User: How can a small helical binder grip a surface that mixes oily aromatic rings with charges of both signs? The target is a DUF3168 domain-containing protein from Tetragenococcus halophilus.

Target sequence: MDFINAALPLVKFYNDTLDLFESVRANKLDSGAPLPALMVKQVDRTTIQLLVRADDDIEAMNLCEFIGNDIKRNFDRVKGINIFDIDFQTTPTPDLDEETDKPECWCYLDIKYFEN

Starting binder: SDEEIEEILRNMRRFLKSIKDRISYLLDKYNQSDDKDDKESYREEIKEYLEKKYGQLKEQKEEFERLSKEIDDDEYEDIEREFGRFFNFFDFLQ

Computed backbone of the complex, before any changes:
Amino acid sequence: MDFINAALPLVKFYNDTLDLFESVRANKLDSGAPLPALMVKQVDRTTIQLLVRADDDIEAMNLCEFIGNDIKRNFDRVKGINIFDIDFQTTPTPDLDEETDKPECWCYLDIKYFEN
Amino acid sequence: SDEEIEEILRNMRRFLKSIKDRISYLLDKYNQSDDKDDKESYREEIKEYLEKKYGQLKEQKEEFERLSKEIDDDEYEDIEREFGRFFNFFDFLQ
């Protein structure tokens, strides 16, 4: 890994501060993950993926939009990384997980941060 | 007057946006670089830029605090948060 992984501080932050998801994980969601579930994955040096899986497609979309906006407002409260700014690269996009047939919704965020 | 206050706050937003845009540009180059010396150079350039703007940031924050006592509107919460973020990053870069 040639870059700092911002996904871990974000996963910890949302596990500690919000009660919206039954599970929050970095990098992937297991097929048996309790739903609704949030995945945070840093896909390159400046891009993070958020993915929500839920039992209902409207729920997945609403939670994805909410969490993207919540990060945008609260990134300066995240411990373990010095984030200067986060903004939507893409809008929330509905999808379906092929393995579980559960609705998903994902977006990509641009992140600007200082490395320690 | 209400119109004068609104103009002052618009100017504050423009000032903060110009600083944010410059730091965002430099920080994007910092984040995309995999060379340690280049990263340190960009970090130092950001620090120097903030040091150059520190006096203006402090003066604008003090003026905002005076005006916020006369404003009964949460629309300006964004300005307060932006000032806090800049000062926190200034302290971090020391």
């Amino acid at each position: 890994m040639d870059f700092i992984n911002a996904a871990l501080p974000l996963v910890k932050f949302y596990n500690d501060t919000l009660d919206l998801f039954e599970s929050v994980r970095a990098n992937k969601l297991d097929s048996g993950a309790p739903l609704p579930a949030l995945m945070v994955k840093q896909v390159d040096r400046t891009t993070i993926q958020l993915l929500v899986r839920a039992d209902d497609d409207i729920e997945a979309m609403n939670l994805c939009e909410f969490i993207g906006n919540d990060i945008k407002r609260n990134f300066d409260r995240v411990k373990g990384i010095n984030i200067f700014d986060i903004d939507f690269q893409t809008t929330p996009t509905p999808d379906l997980d092929e393995e579980t047939d559960k609705p998903e919704c994902w977006c990509y965020l641009d992140i600007k941060y200082f490395e320690n | 007057s209400d119109e004068e206050i609104e103009e002052i706050l618009r100017n504050m937003r423009r000032f903060l946006k110009s600083i944010k845009d410059r730091i965002s540009y430099l920080l994007d180059k910092y984040n995309q670089s995999d060379d340690k010396d280049d990263k340190e150079s960009y970090r130092e350039e950001i620090k120097e830029y903030l040091e150059k703007k520190y006096g203006q940031l402090k003066e604008q924050k003090e003026e905002f605090e005076r005006l916020s006592k006369e404003i009964d509107d949460d629309e300006y919460e964004d300005i307060e948060r932006e000032f806090g973020r800049f000062f926190n990053f200034f302290d971090f870069l020391q």

Advisor: It has to cover the rings while giving nearby charges a partner or access to water. At the start, binder helices 1 and 3 lie against the target's Phe84, in a strand, and Phe114, in a loop, with salt bridges to target Arg45, Asp76, Asp85 and Glu115 around them. All structures here are computed, as is every verdict on whether binding rises, falls or holds.

User: What does p.Ser24Leu + p.Gly84Arg do to the binder?

Advisor: The pair is predicted to improve binding. In helix 1, Ser24 reached only target Lys112, whereas leucine also covers target Phe84 and Asp85. In helix 3, arginine replaces a glycine that had no lasting contact and forms a salt bridge with target Asp76. Binder Asp28 also gains a bridge to target Lys112. Either replacement could be responsible, and both carry forward in the best design so far.

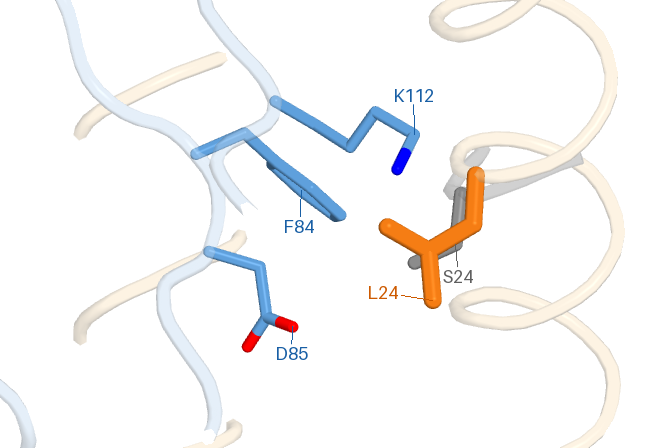
The binder's p.Ser24Leu is shown with the old side chain gray, the new one orange, and target Phe84, Asp85 and Lys112 blue. These views use one predicted model apiece and draw its polar contacts as dashes; a bond that most other predictions lack is treated as absent in the text.

User: Building on that, what about p.Leu24Ile + p.Phe86Lys?

Advisor: Predicted affinity falls sharply, and no reliable complex emerges. Binder Leu24 and Phe86 both rested against target Phe84. Lysine would put a charge beside that ring, and isoleucine suits a helix less well than leucine, so either may contribute.

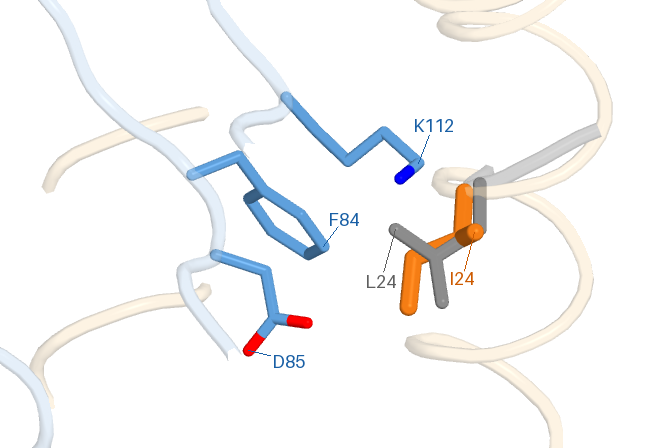
The replacement p.Leu24Ile is shown with target Phe84, Asp85 and Lys112.

User: And p.Arg84Lys?

Advisor: Predicted binding is essentially unchanged. Lysine keeps the salt bridge to target Asp76, suggesting that either positive side chain serves. Arginine stays.

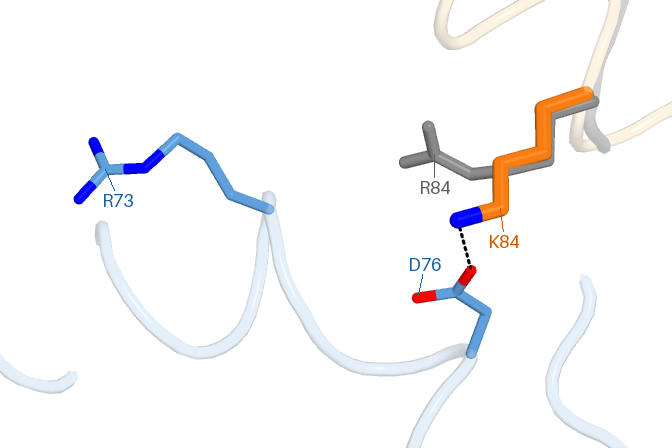
The replacement p.Arg84Lys appears beside target Arg73 and Asp76.

User: What happens with p.Asn31Arg in helix 1?

Advisor: It is predicted to impair binding severely, leaving the binder's placement uncertain. Asn31 fitted against target Thr46 and Tyr113 and hydrogen-bonded to the Tyr113 backbone. A long, positive side chain may be hard to accommodate near target Arg45 and Lys112.

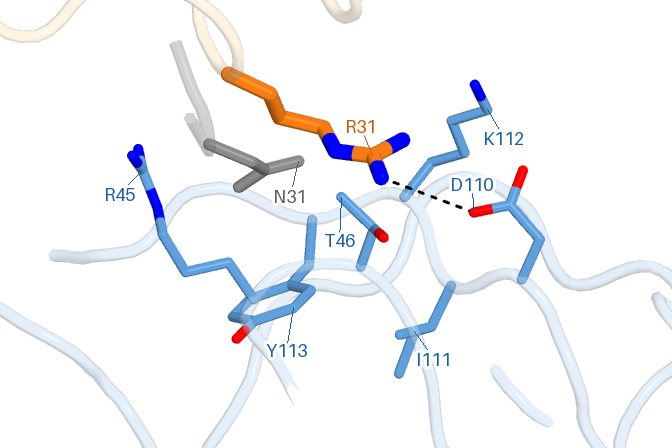
The replacement p.Asn31Arg is drawn with target Arg45, Thr46, Lys112 and Tyr113.

User: How does p.Leu24Phe + p.Asp28Ser fare?

Advisor: Predicted affinity drops steeply. Phenylalanine reaches the same target residues as leucine, but serine gives up Asp28's salt bridge and only grazes target Lys112. Binder Lys20 also loses its bridge to target Asp85. Lost charge pairing and a bulkier ring could each matter.

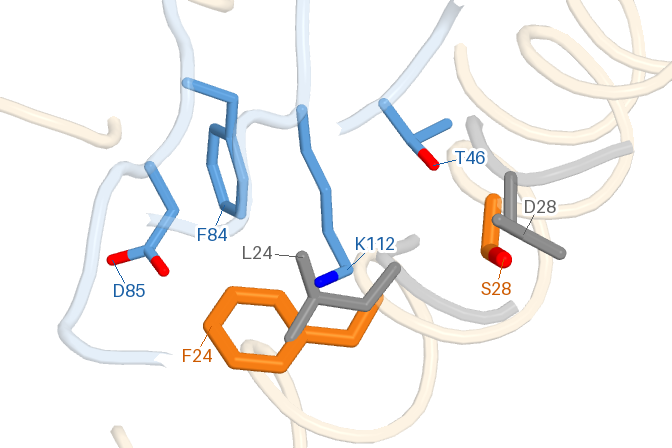
The replacements p.Leu24Phe + p.Asp28Ser are shown with target Thr46, Phe84, Asp85 and Lys112.

User: What about p.Ile46Leu + p.Phe89Tyr?

Advisor: This variant is predicted to impair binding greatly. In helix 2, leucine still meets target Phe114 as isoleucine did. In helix 3, Phe89 touched target Asn82, Ile83, Phe84 and Phe114, while tyrosine retains only Phe84. Its hydroxyl may fit poorly there, though neither replacement is tested alone.

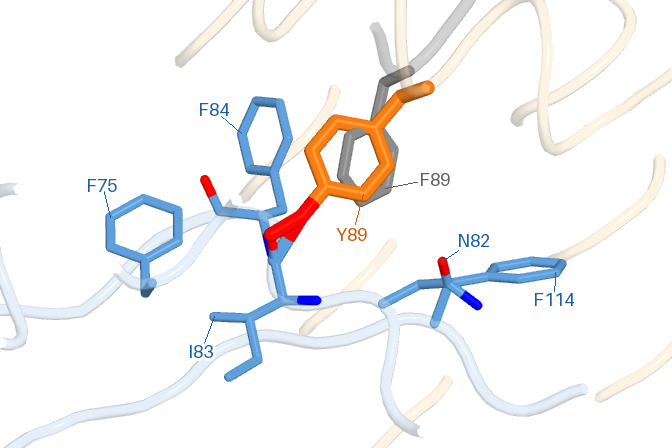
The replacement p.Phe89Tyr appears among target Asn82, Ile83, Phe84 and Phe114.

User: And p.Ile23Gln + p.Arg43Ala?

Advisor: Predicted affinity falls a long way. Position 23, in helix 1, still touches target Phe84, and position 43, in helix 2, still touches target Phe114. A polar amide where isoleucine met an aromatic ring is a plausible cost, but the contacts don't settle it.

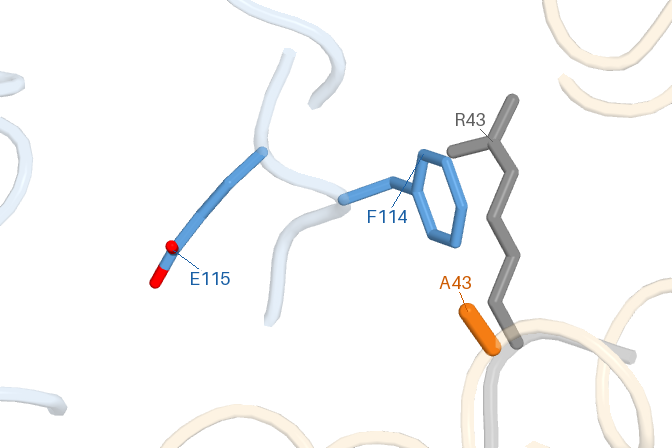
The replacement p.Arg43Ala is drawn with target Phe114 and Glu115.

User: What does p.Asn31Leu + p.Phe92Ser do?

Advisor: It is predicted to impair binding. Leu31 touches more of the target, adding Arg45, Lys112 and Glu115, but lacks asparagine's hydrogen bond to the Tyr113 backbone. In helix 3, Ser92 hydrogen-bonds to target Asn82 but leaves Phe114, which phenylalanine covered. The new contacts apparently fail to repay the losses.

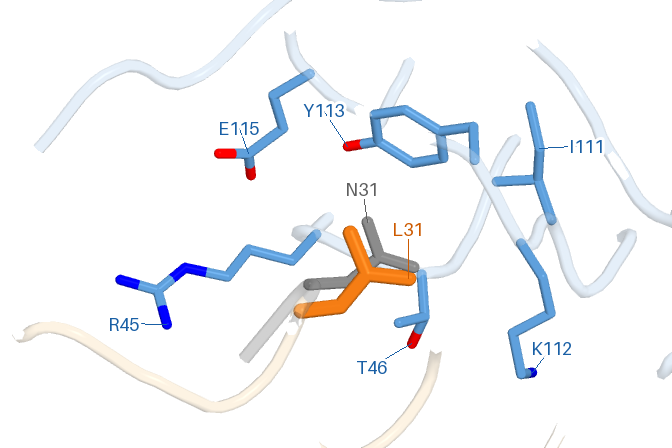
The replacement p.Asn31Leu is shown with target Arg45, Thr46, Lys112, Tyr113 and Glu115.

User: What about p.Gln32Ala, near the end of helix 1?

Advisor: Predicted affinity falls markedly. Gln32 made a hydrogen bond to target Thr46 and a backbone one to target Arg45, while alanine merely brushes Arg45. Binder Leu27 and Tyr30 lose contacts too, so the glutamine probably helps anchor this end of the helix.

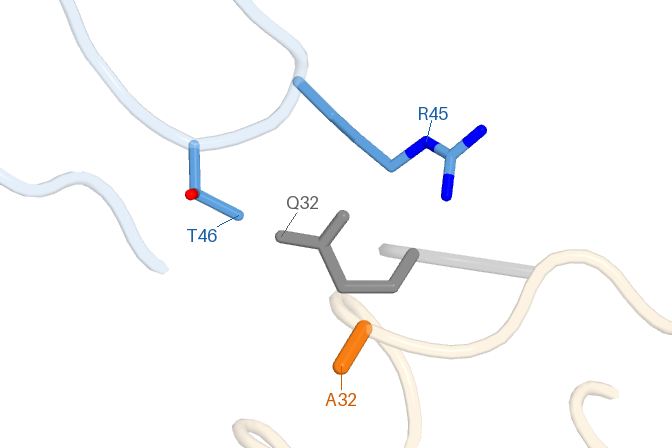
The replacement p.Gln32Ala appears beside target Arg45 and Thr46.

User: And p.Ser33Phe + p.Arg43Tyr?

Advisor: Together they are predicted to impair binding heavily, and the model finds no dependable arrangement. Ser33, in a binder loop, skimmed target Arg45, and Arg43 lay against target Phe114. The added rings may crowd this edge, but the cause is unresolved.

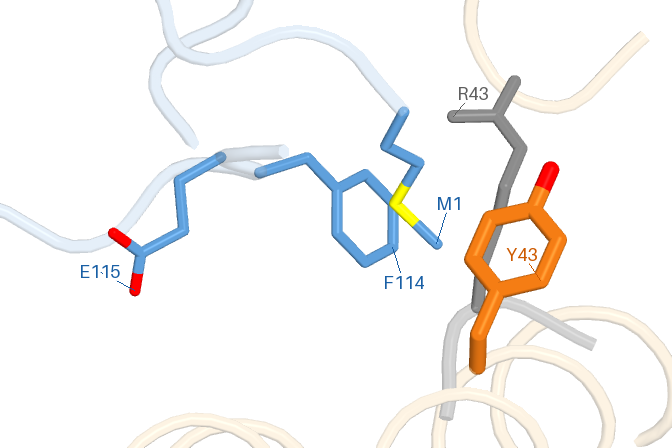
The replacement p.Arg43Tyr is drawn with target Met1, Phe114 and Glu115.

User: How does p.Phe92His do?

Advisor: Predicted affinity holds about level. Histidine gives up contact with target Phe114 but hydrogen-bonds to target Asn82, and binder Asn88 gains a hydrogen bond to target Asp76. These may offset one another. Phe92 is retained.

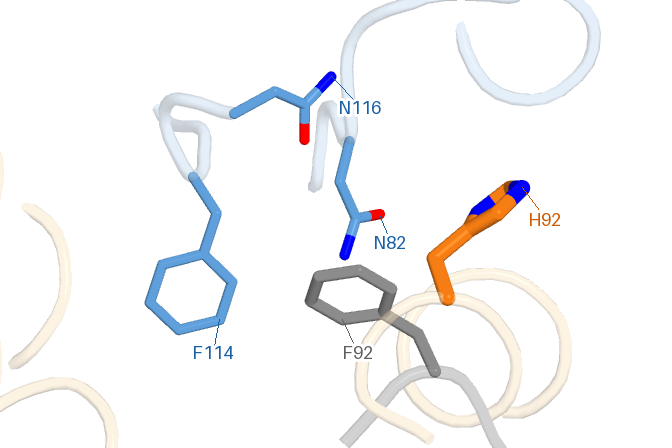
The replacement p.Phe92His is shown with target Asn82, Phe114 and Asn116.

User: What about p.Phe89Ala?

Advisor: Predicted affinity rises. Alanine lets go of target Asn82 and Ile83 yet still touches Phe84 and Phe114. Further along helix 3, binder Arg81 gains contact with target Arg73 and Phe75, and binder Arg85 with target Asp85. Removing the ring probably lets the helix settle closer. Ala89 joins the best design so far.

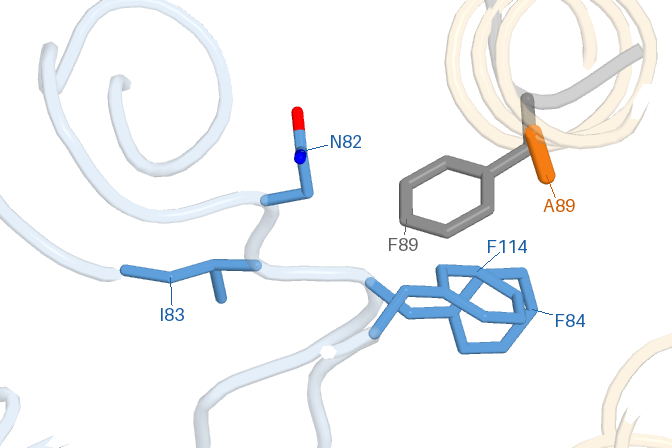
The replacement p.Phe89Ala appears among target Asn82, Ile83, Phe84 and Phe114.

User: With Ala89 in place, what does p.Phe92Met do?

Advisor: It is predicted to leave binding much the same. Methionine keeps contact with target Phe114 and drops Asn82. As with histidine, one of those two partners seems sufficient. Phenylalanine stays.

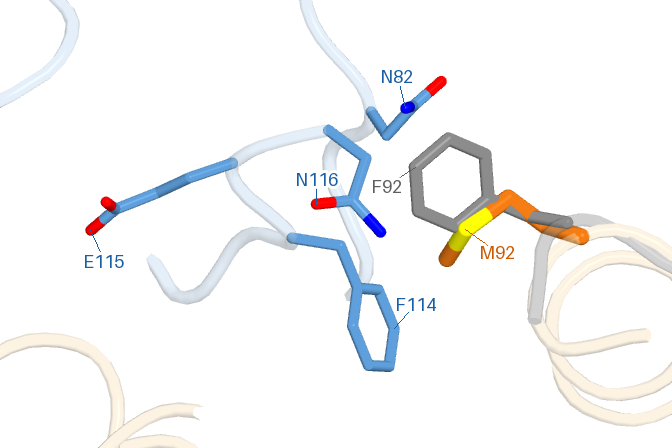
The replacement p.Phe92Met is drawn with target Asn82, Phe114, Glu115 and Asn116.

User: And the charge reversal p.Arg43Glu?

Advisor: Predicted affinity hardly moves, and the replacement isn't kept. In this design Arg43 only grazes target Glu115, and glutamate only grazes Asn116. Such a peripheral charge is probably screened by water.

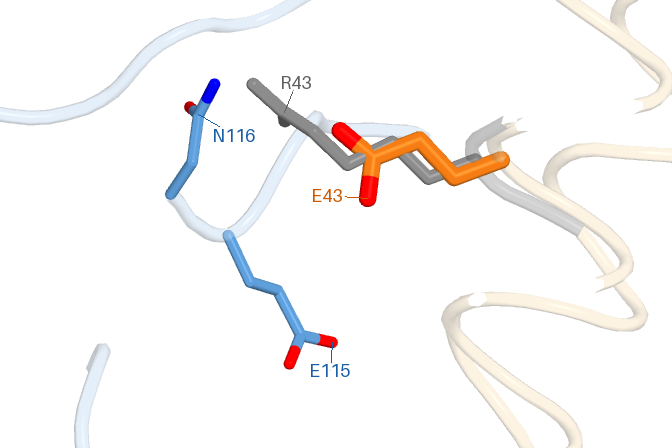
The replacement p.Arg43Glu appears beside target Glu115 and Asn116.

User: What happens with p.Leu27Phe in helix 1?

Advisor: It is predicted to impair binding. Both side chains touch target Phe84, Lys112, Tyr113 and Phe114, but with the ring present, binder Asp28 loses its bridge to Lys112 and Gln32 its backbone hydrogen bond to target Arg45. The extra bulk may nudge the helix out of place.

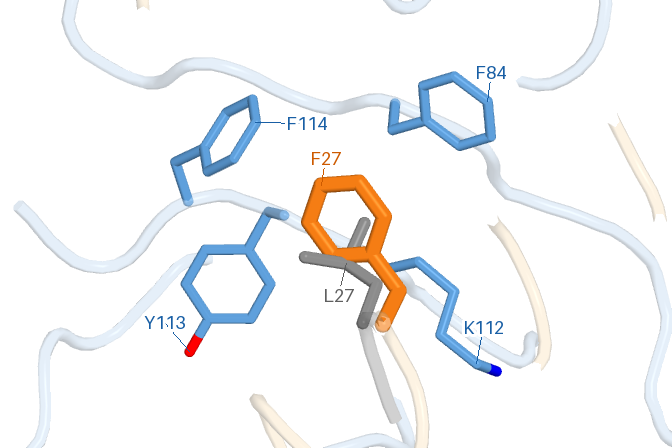
The replacement p.Leu27Phe is shown with target Phe84, Lys112, Tyr113 and Phe114.

User: What about p.Lys39His + p.Glu77Pro?

Advisor: Predicted affinity falls substantially. In helix 2, Lys39 formed a salt bridge with target Glu115, which the shorter, mostly neutral histidine scarcely reaches. Neither residue at position 77 holds a target contact, but proline could disrupt helix 3. The two effects can't be separated.

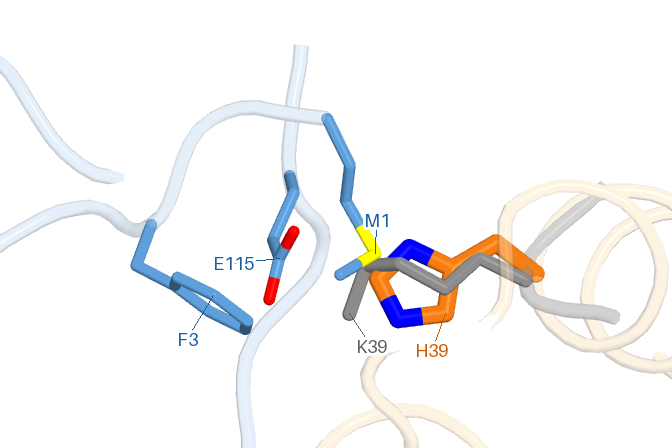
The replacement p.Lys39His is drawn with target Met1, Phe3 and Glu115.

User: And p.Leu27Tyr + p.Arg85Asp?

Advisor: The pair is predicted to impair binding drastically, with no trustworthy bound structure. Tyrosine brings bulk where phenylalanine was already unfavorable. Binder Arg85, in helix 3, lay against target Phe75, hydrogen-bonded to the target's Phe84 backbone and bridged to its Asp85, a residue that an aspartate would probably repel.

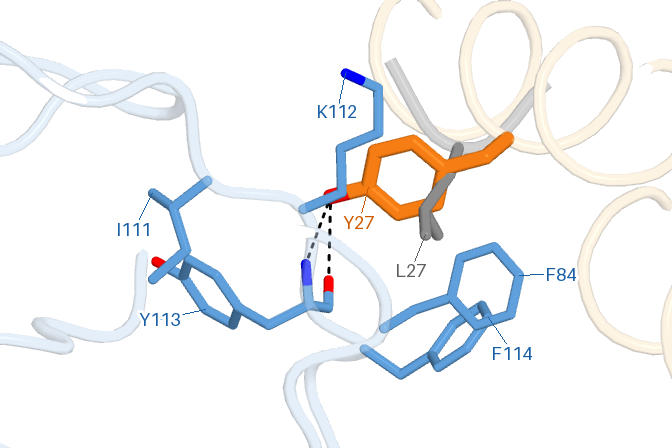
The replacement p.Leu27Tyr appears among target Phe84, Lys112, Tyr113 and Phe114.

User: How does p.Lys20Met + p.Ala89Leu fare?

Advisor: There is a large fall in predicted affinity. In helix 1, methionine trades Lys20's salt bridge with target Asp85 for contact with target Phe84. Leu89 touches the same two rings as alanine, while binder Asp28 loses its bridge to target Lys112. Lost charge pairs, renewed crowding at position 89 or both may be responsible.

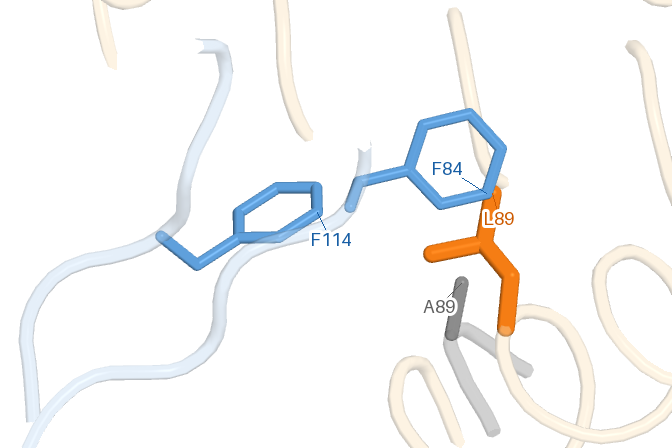
The replacement p.Ala89Leu is shown with target Phe84 and Phe114.

User: What about p.Asp34Asn + p.Leu93Ile?

Advisor: Predicted binding stays about the same. In the binder's loop, Asn34 turns a salt bridge with target Arg45 into a hydrogen bond, and in helix 3, Ile93 meets target Phe114 as leucine did. Both partners remain engaged, which may explain the tolerance. Neither replacement is kept.

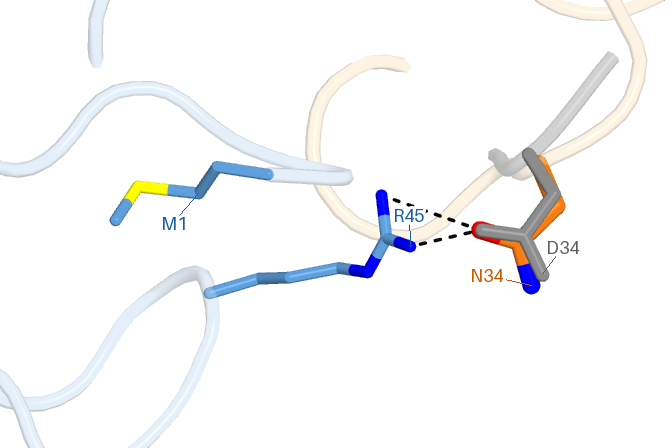
The replacement p.Asp34Asn is drawn with target Met1 and Arg45.

User: Which design is best overall?

Advisor: The one carrying p.Ser24Leu + p.Gly84Arg + p.Phe89Ala. It is predicted to bind far better than the starting design, and its interface is modelled with confidence.

Final binder: SDEEIEEILRNMRRFLKSIKDRILYLLDKYNQSDDKDDKESYREEIKEYLEKKYGQLKEQKEEFERLSKEIDDDEYEDIEREFRRFFNAFDFLQ

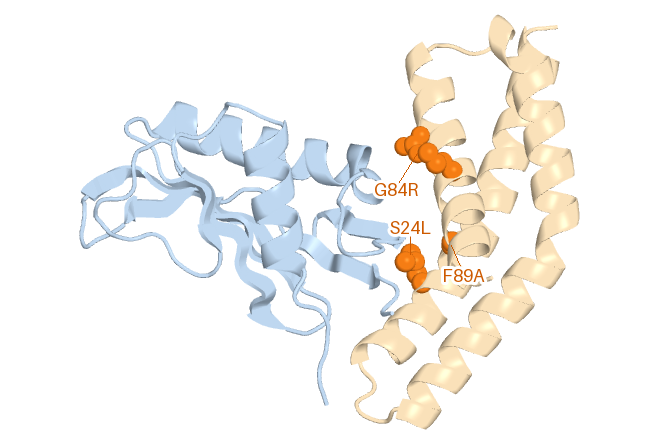
The final complex has the target in pale blue, the binder in pale orange, and side chains that differ from the start as orange spheres.

User: So what does this target want from a binder?

Advisor: The predictions favor a close, nonpolar fit over target Phe84 and Phe114. Binder Ile23, Leu24, Leu27, Ile46, Phe86 and Leu93 supply it, with leucine preferred to phenylalanine at 27 and alanine preferred to it at 89.

Around that core they favor matched charges: binder Lys20 and Arg85 for target Asp85, arginine or lysine at 84 for target Asp76, Asp28 for target Lys112, and Lys39 for target Glu115. Most of that support comes from paired replacements, so individual contributions are uncertain. The amides Asn31 and Gln32 are favored for hydrogen bonds to the target's Tyr113 backbone and Thr46. Position 92 accepts histidine or methionine, 43 accepts glutamate, and 34 and 93 tolerate conservative swaps.

The predictions argue against extra bulk at 27 or 89, arginine at 31, alanine at 32 and, less certainly, polar side chains against the target's rings or proline within a helix.